# Tuning a nanobody against a thiamine-binding domain protein

The target is a thiamine-binding domain protein from Aerococcaceae.

Target sequence: MSRGSIAFQVLPLYTEEKRSLAAIDRAIAHIQAQQDIHMSVGAFETTLEGEFARLMQVLEEAVVIAGENGEDIFVNVKLRYHKEGEMLTSEDKLAKYRS

Starting nanobody: QVQLVESGGGLVQAGGSLRLSCAVSGRTSGVYRMGWFRQAPGKEREFVAGIFLIRDSTYVADSAKGRFTISRDNAKNSVYLQMDSLKPEDTALYYCAAYTLDTDEDDSGVTFDIYWGQGTQVTVSS

The two are predicted to dock like this:
């Protein structure tokens, strides 16, 4: 299956600080409840790693729940995508350079 | 605050089908995601399927993909697991889970909880 990583940041617009933090916290709580992805939460952004289609589903869900109470949500997203079935492994790439 | 009652388990021959139901009651307005888990004797509890209720998006674990389908009936406050092409390896106690997120009225915090049912036994004979 295709693999990927997503780094994203939820930025509620035109919203009071408390409400902005609550929206962000809902997104983080939802992501932390997922058992099939690797995640880390930083001061700046949240990163997800796993099967690409699943990550996109989780991202969409996180955005929806962040704005559930009517918040206007801006999201910065960086994506990395690999079609796993056609990718050389790190060991395969390194073996090329050892000869 | 949220009560879950599973039903629909039983004994079935390999290749057969069962439909599990999970009735949700209590403070249901905060429930945003439902899931099914299972635990076979001597094994860890494992995720089977989930549904994100806000958008009705679903996810099924690889072991059940193509055989199991999760769905809901909002009018009945119920979530279902349709299990087809059952295998002896599917024998387990099946649990329903409900996920809640509650934002404090003053937006000062978010509380996350998971509620579990008592489970319903599924036994698949060879």
């Amino acid at each position: 299956m295709s693999r990927g990583s997503i780094a994203f940041q939820v930025l509620p617009l035109y919203t009071e600080e408390k409400r902005s933090l609550a929206a962000i916290d809902r997104a983080i709580a939802h992501i932390q409840a997922q058992q099939d992805i690797h995640m880390s939460v930083g001061a700046f952004e949240t990163t997800l790693e796993g099967e690409f289609a699943r990550l996109m589903q989780v991202l969409e869900e996180a955005v929806v729940i962040a704005g559930e109470n009517g918040e206007d949500i801006f999201v910065n997203v960086k994506l990395r995508y690999h079609k796993e079935g056609e990718m050389l492994t790190s060991e395969d790439k390194l073996a090329k350079y050892r000869s | 605050q949220v009560q879950l009652v599973e039903s629909g388990g039983g004994l079935v021959q390999a290749g057969g089908s069962l439909r599990l139901s999970c009735a949700v009651s209590g403070r249901t307005s905060g429930v945003y995601r439902m899931g099914w888990f299972r635990q076979a004797p001597g094994k860890e509890r494992e995720f089977v399927a989930g549904i994100f209720l806000i958008r009705d998006s679903t996810y099924v674990a690889d072991s059940a993909k193509g055989r199991f389908t999760i769905s809901r009936d909002n009018a009945k406050n119920s979530v279902y697991l349709q299990m087809d092409s059952l295998k002896p390896e599917d024998t387990a106690l099946y649990y329903c889970a409900a996920y809640t997120l509650d934002t404090d009225e003053d937006d000062s915090g978010v509380t996350f909880d998971i509620y579990w049912g008592q489970g319903t036994q599924v036994t698949v004979s060879s």

The site spans the target's helical stretches Lys18–Ala33 and Arg54–Ile65, plus nearby loop residues. Numbering is sequential along each chain, with no antibody scheme, and every swap is in the nanobody. All structures and binding outcomes here are predictions, with no measurements behind them.

## Candidate 1

Is the R33Y variant a stronger or a weaker binder than the starting design?

It is predicted to be far weaker. Arg33 in CDR1 hydrogen-bonds to the target's Gln34, despite sitting near the like-charged target Arg54. Tyrosine removes that repulsion, yet the variant finds no reliable pose, suggesting that arginine's reach and hydrogen bonding matter more.

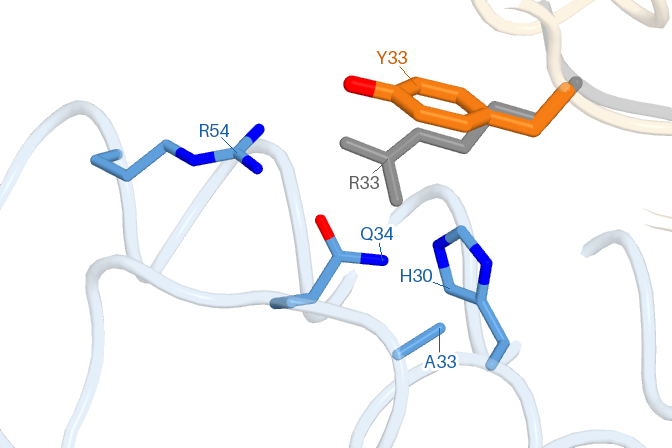
R33Y overlaid on the earlier pose near target Gln34 and Arg54, with the old side chain gray, the new one orange and target residues blue. In every panel, a dashed line is a polar contact in that particular model; the text goes by what most predictions agree on, which may be fewer bonds.

## Candidate 2

Does S108Y raise affinity?

Yes, predicted affinity improves. Ser108 in CDR3 has no lasting contact, whereas tyrosine hydrogen-bonds to the target's Glu16 and lies against Glu16, Lys18 and Arg19. Its ring probably suits these long side chains, outweighing the contacts lost by nanobody Asp107 and Phe37. S108Y is carried forward.

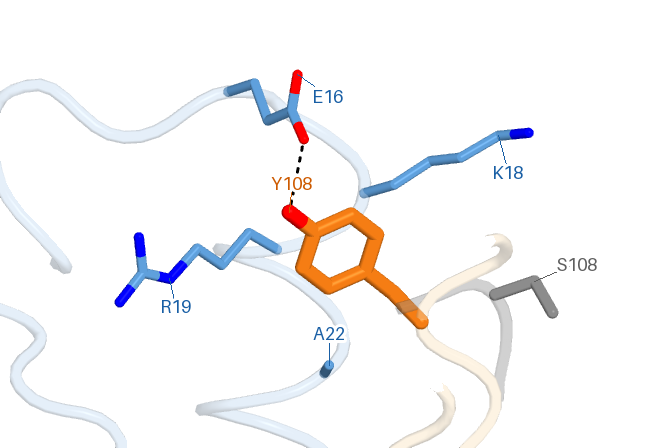
S108Y beside target Glu16, Lys18 and Arg19.

## Candidate 3

A colleague thinks Y108R with V110Y binds more poorly than the best design so far. Is that true?

Yes, predicted binding is far poorer, with no dependable pose. Arginine would bring positive charge near the target's Lys18 and Arg19. Tyrosine may crowd the spot where CDR3's Val110 meets target Ala22, Asp25 and Arg26. Either swap could be responsible.

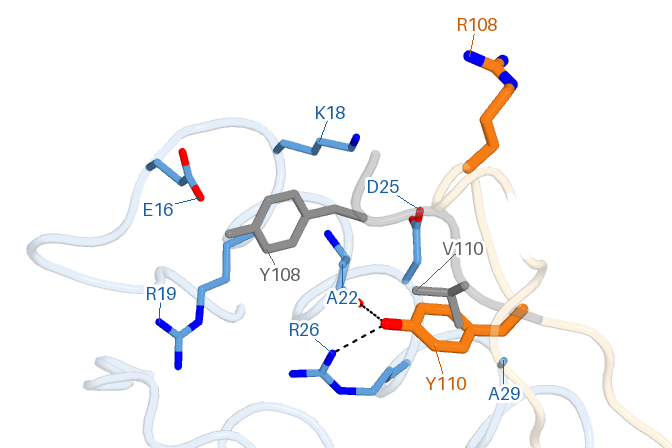
Y108R and V110Y along target Lys18, Arg19, Ala22 and Arg26.

## Candidate 4

Would Y59K with Y108N change binding?

Yes, it is expected to weaken greatly, and placement becomes uncertain. Tyr59 in CDR2 hydrogen-bonds to the target's Asp36 and rests against Asp36 and Arg54. The pair strips rings from both this patch and the Glu16 patch, so their separate costs are unknown.

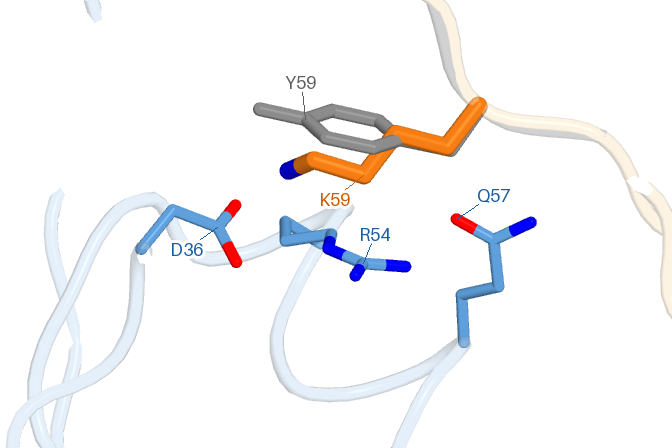
Y59K overlaid on the earlier pose near target Asp36 and Arg54.

## Candidate 5

Does Y32L make a stronger or a weaker binder than the best design so far?

A far weaker one is predicted, with no settled pose. Tyr32 in CDR1 hydrogen-bonds to the target's His30 and touches His30 and Ile65. Leucine stays hydrophobic but lacks the flat ring and hydroxyl, either of which may be needed.

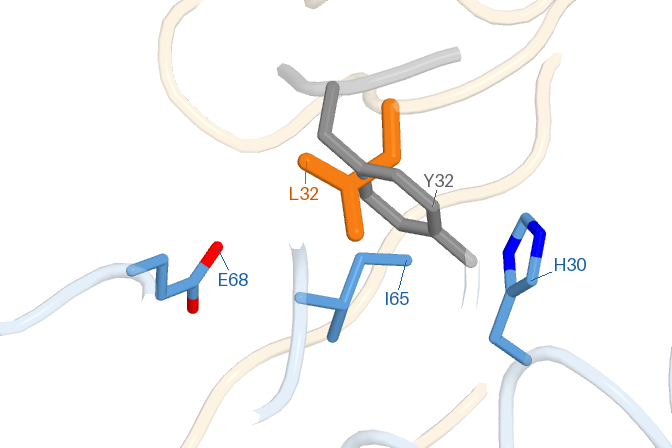
Y32L beside target His30 and Ile65.

## Candidate 6

Is F52Y with S57H a gain in affinity?

No, computed affinity falls sharply, and the pose is unreliable. In CDR2, Phe52 sits against the target's His30, Glu61 and Val64, while Ser57 touches target Gln57 and hydrogen-bonds to Glu61. Both replacements are larger, so crowding around Glu61 is plausible, though neither is tested alone.

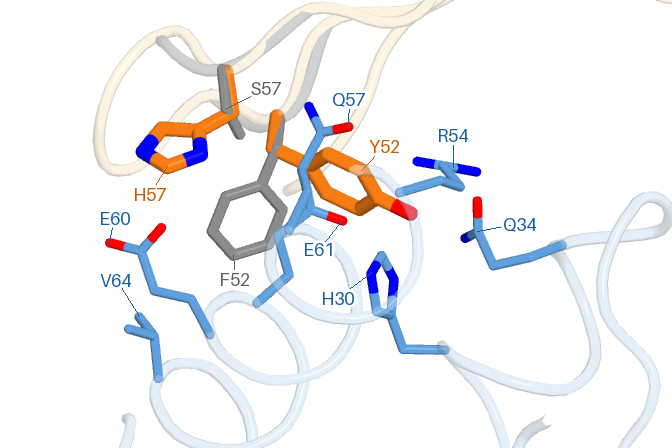
F52Y and S57H overlaid on the earlier pose near target His30, Gln57, Glu61 and Val64.

## Candidate 7

Is a colleague right that S57R with L101W binds more poorly than the best design so far?

Yes, far more poorly by prediction, and no convincing complex forms. Arginine could in principle pair with the target's Glu61, but is much longer than serine. Tryptophan may overfill the space where CDR3's Leu101 meets target Arg26 and Ile65. The two effects cannot be separated.

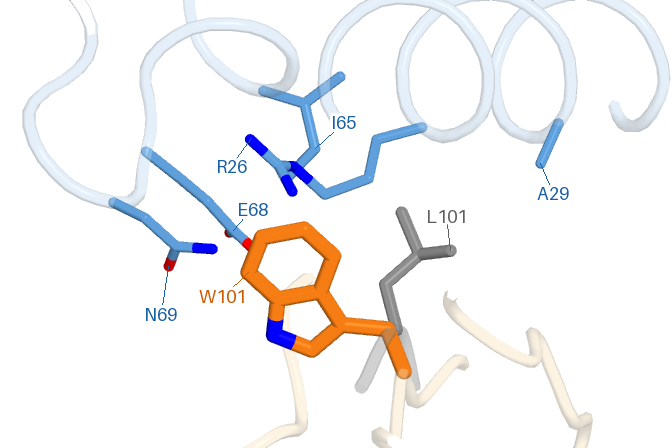
L101W overlaid on the earlier pose near target Arg26 and Ile65.

## Candidate 8

Would Y99H with T103I make any difference to binding?

Yes, modelled binding is much weaker, with no trustworthy pose. In CDR3, Tyr99 only grazes the target's Ala33, while Thr103 hydrogen-bonds to target Arg26. Isoleucine's side chain cannot make that bond, but histidine might also disturb the loop.

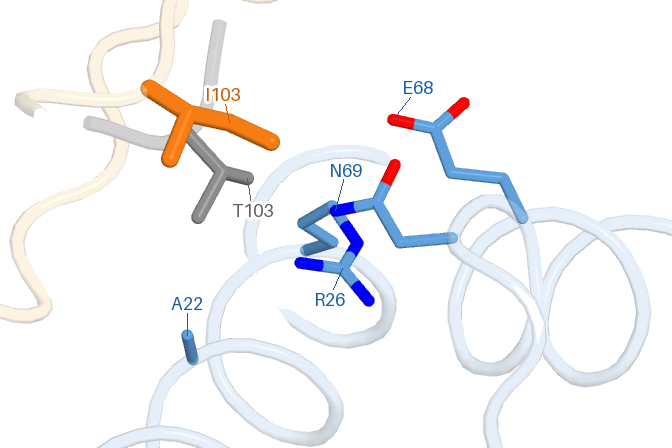
T103I overlaid on the earlier pose near target Ala22 and Arg26.

## Candidate 9

Do Y59R and L101M together give a stronger or a weaker binder than the best design so far?

The prediction is far weaker, with no clear placement. Arginine might pair with the target's Asp36, but would also approach its positive Arg54. Flexible methionine may fit target Arg26 and Ile65 less well than leucine does. Neither explanation is isolated.

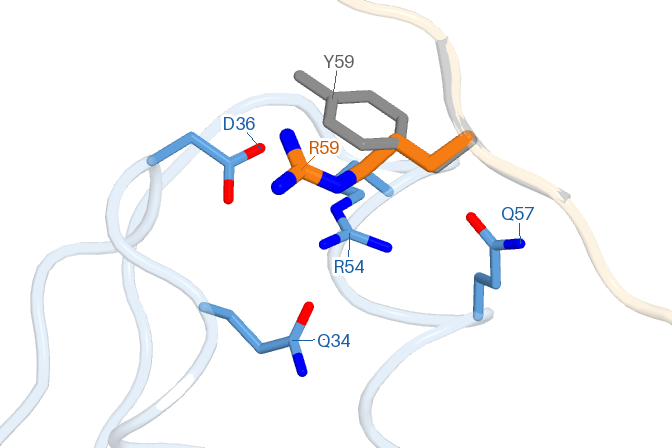
Y59R overlaid on the earlier pose near target Asp36 and Arg54.

## Candidate 10

Does V110F improve affinity?

No, it reduces predicted affinity. Phenylalanine keeps valine's contacts with the target's Asp25 and Arg26, but trades Ala22 for Ala29. Nanobody Phe37 regains target Gln35, while Tyr59 and Thr103 lose their hydrogen bonds to target Asp36 and Arg26. The bulkier ring seems to shift the whole fit.

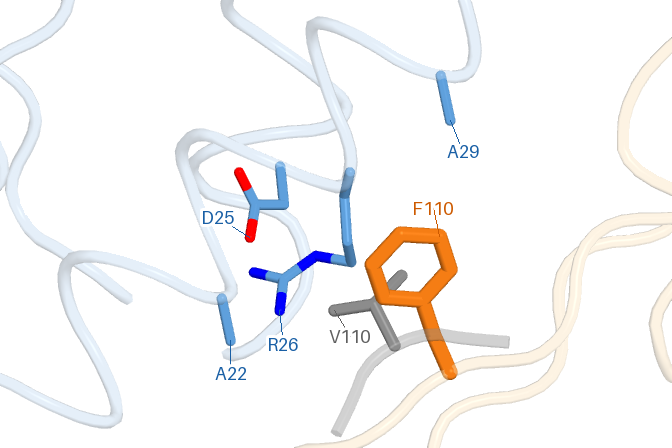
V110F against target Ala22, Asp25, Arg26 and Ala29.

## Candidate 11

A colleague expects Y59H to bind more poorly than the best design so far. Does it?

No, it is predicted to bind more strongly. Histidine keeps tyrosine's hydrogen bond to the target's Asp36 and its packing on Asp36 and Arg54. Nanobody Arg33 gains a hydrogen bond to the backbone of target Ala33, and framework Phe37 and Phe47 now touch target Gln35. The smaller ring may allow closer seating. Y59H joins S108Y.

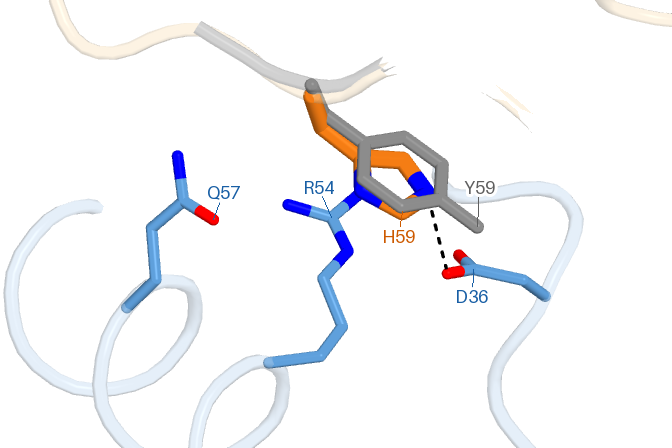
Y59H beside target Asp36 and Arg54.

## Candidate 12

Would Y108T alter binding?

Yes, expected binding weakens. Tyrosine covers the target's Glu16, Lys18 and Arg19, while threonine reaches only Lys18. Nanobody Ile54 picks up target Ile65, apparently too little compensation. As with serine, a short hydroxyl side chain seems unable to span this patch.

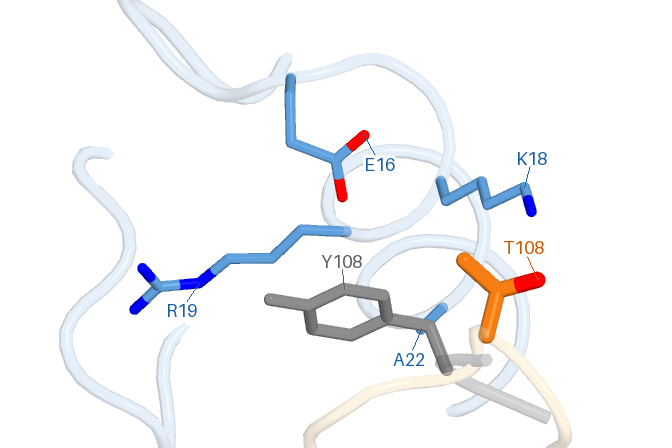
Y108T beside target Glu16, Lys18 and Arg19.

## Candidate 13

Is the variant with I54L and R55L stronger or weaker than the best design so far?

It is predicted to bind more strongly. In CDR2, Leu54 touches the target's Val64 and Ile65, where isoleucine touched Val64 and Glu68. Leu55 gives up arginine's salt bridge with target Glu60, keeps Val64, and lies against Glu60 and Glu61. Hydrophobic packing may outweigh the salt bridge, though neither swap earns the credit alone. Both are carried forward.

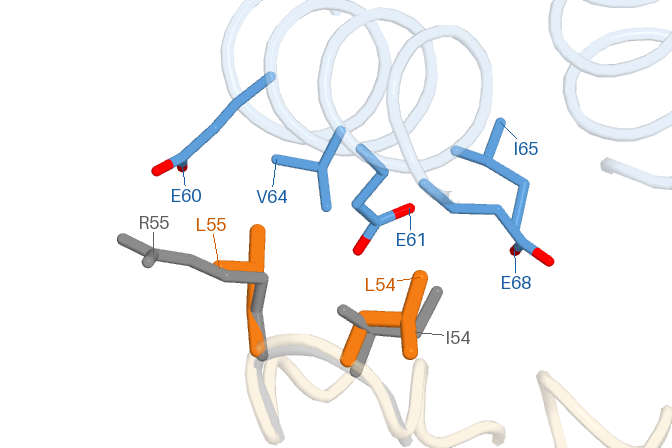
I54L and R55L along target Glu60, Glu61, Val64 and Ile65.

## Candidate 14

Is F52N an affinity-raising swap?

No, computed affinity drops greatly. Phe52 contacts the target's His30, Glu61, Val64 and Ile65, but asparagine retains only Glu61. Nanobody Leu101 also loses target Ile65. A small polar side chain probably leaves this largely hydrophobic patch unfilled.

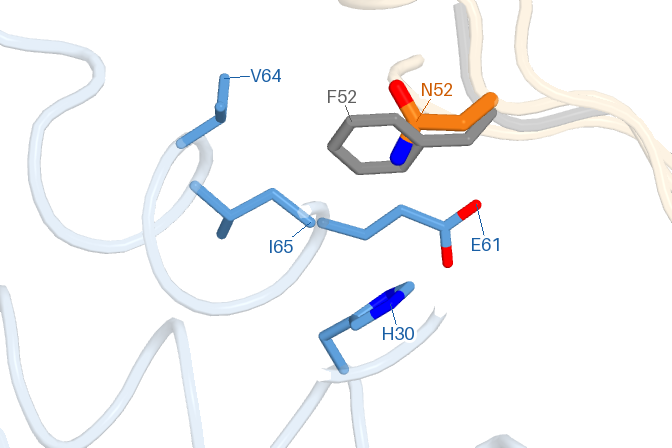
F52N facing target His30, Glu61, Val64 and Ile65.

## Candidate 15

Does R33A bind more poorly than the best design so far, as a colleague suspects?

Yes, far more poorly in the prediction, with no reliable pose. Alanine cannot replace arginine's hydrogen bond to the backbone of target Ala33. As with tyrosine, relieving the like charge near target Arg54 does not appear to repay the loss.

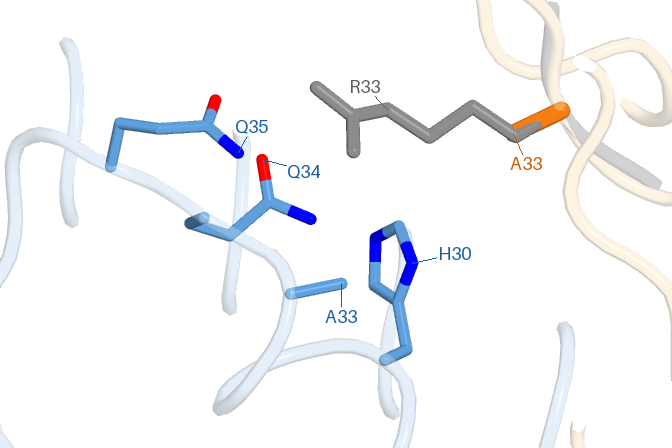
R33A overlaid on the earlier pose near target Ala33 and Gln34.

## Candidate 16

Would H59E change how well the nanobody binds?

Yes, it is modelled to bind more weakly. Glutamate forms a salt bridge with the target's Arg54, but loses histidine's hydrogen bond to target Asp36 and puts a like charge beside it. Nanobody Phe37 also loses target Gln35. Between opposite charges, a neutral hydrogen-bonding ring seems to suit better.

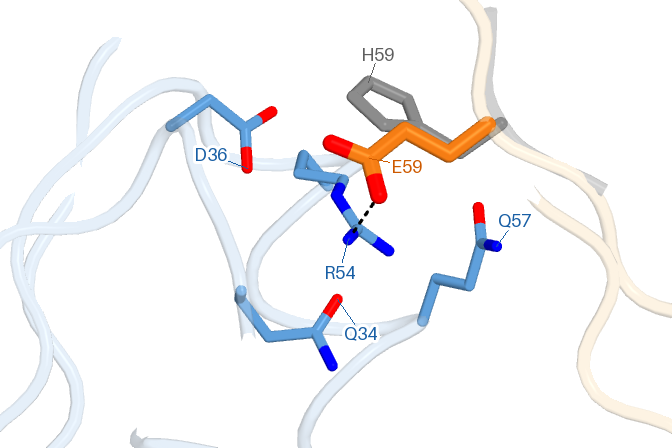
H59E between target Asp36 and Arg54.

## Candidate 17

Is the R33I variant stronger or weaker than the best design so far?

It is predicted to be weaker. Isoleucine touches the target's His30 but loses the hydrogen bond to target Ala33, and nanobody Phe112 loses target Ala29. The new packing may explain why it retains a pose where alanine and tyrosine do not.

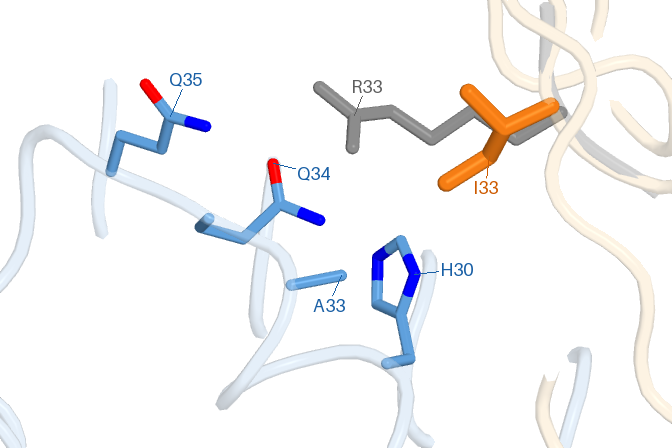
R33I near target His30 and Ala33.

## What this target wants

The best design overall is candidate 13, combining I54L, R55L, Y59H and S108Y. It is predicted to bind far better than the start, with a confidently modelled interface.

Final nanobody: QVQLVESGGGLVQAGGSLRLSCAVSGRTSGVYRMGWFRQAPGKEREFVAGIFLLLDSTHVADSAKGRFTISRDNAKNSVYLQMDSLKPEDTALYYCAAYTLDTDEDDYGVTFDIYWGQGTQVTVSS

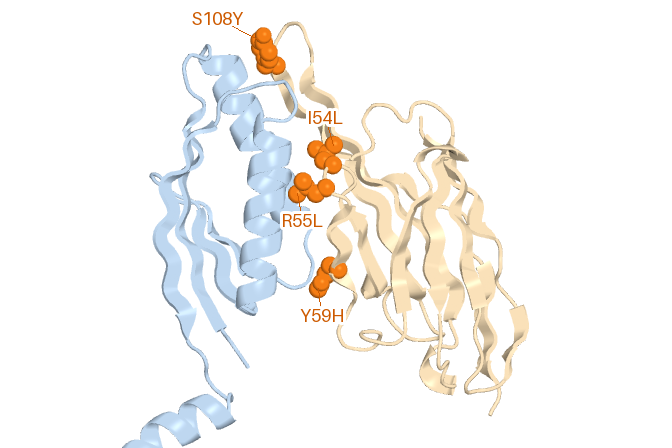
The final complex, with the target pale blue, the nanobody pale orange and the side chains that differ from the start as orange spheres.

The predictions favor a hydrophobic cluster over the target's His30, Val64 and Ile65, built from nanobody Tyr32, Phe52 and the paired leucines at 54 and 55. They also favor nanobody Arg33 reaching the target's Ala33 backbone, His59 between target Asp36 and Arg54, Tyr108 across target Glu16, Lys18 and Arg19, and compact Val110 beside target Ala22.

They disfavor losing the rings at nanobody positions 32, 52 or 108, replacing Arg33, enlarging Val110, or placing glutamate at 59. Positive charge at 59 and changes to nanobody Ser57, Tyr99, Leu101 or Thr103 fare poorly only in paired swaps, so those cautions are less certain.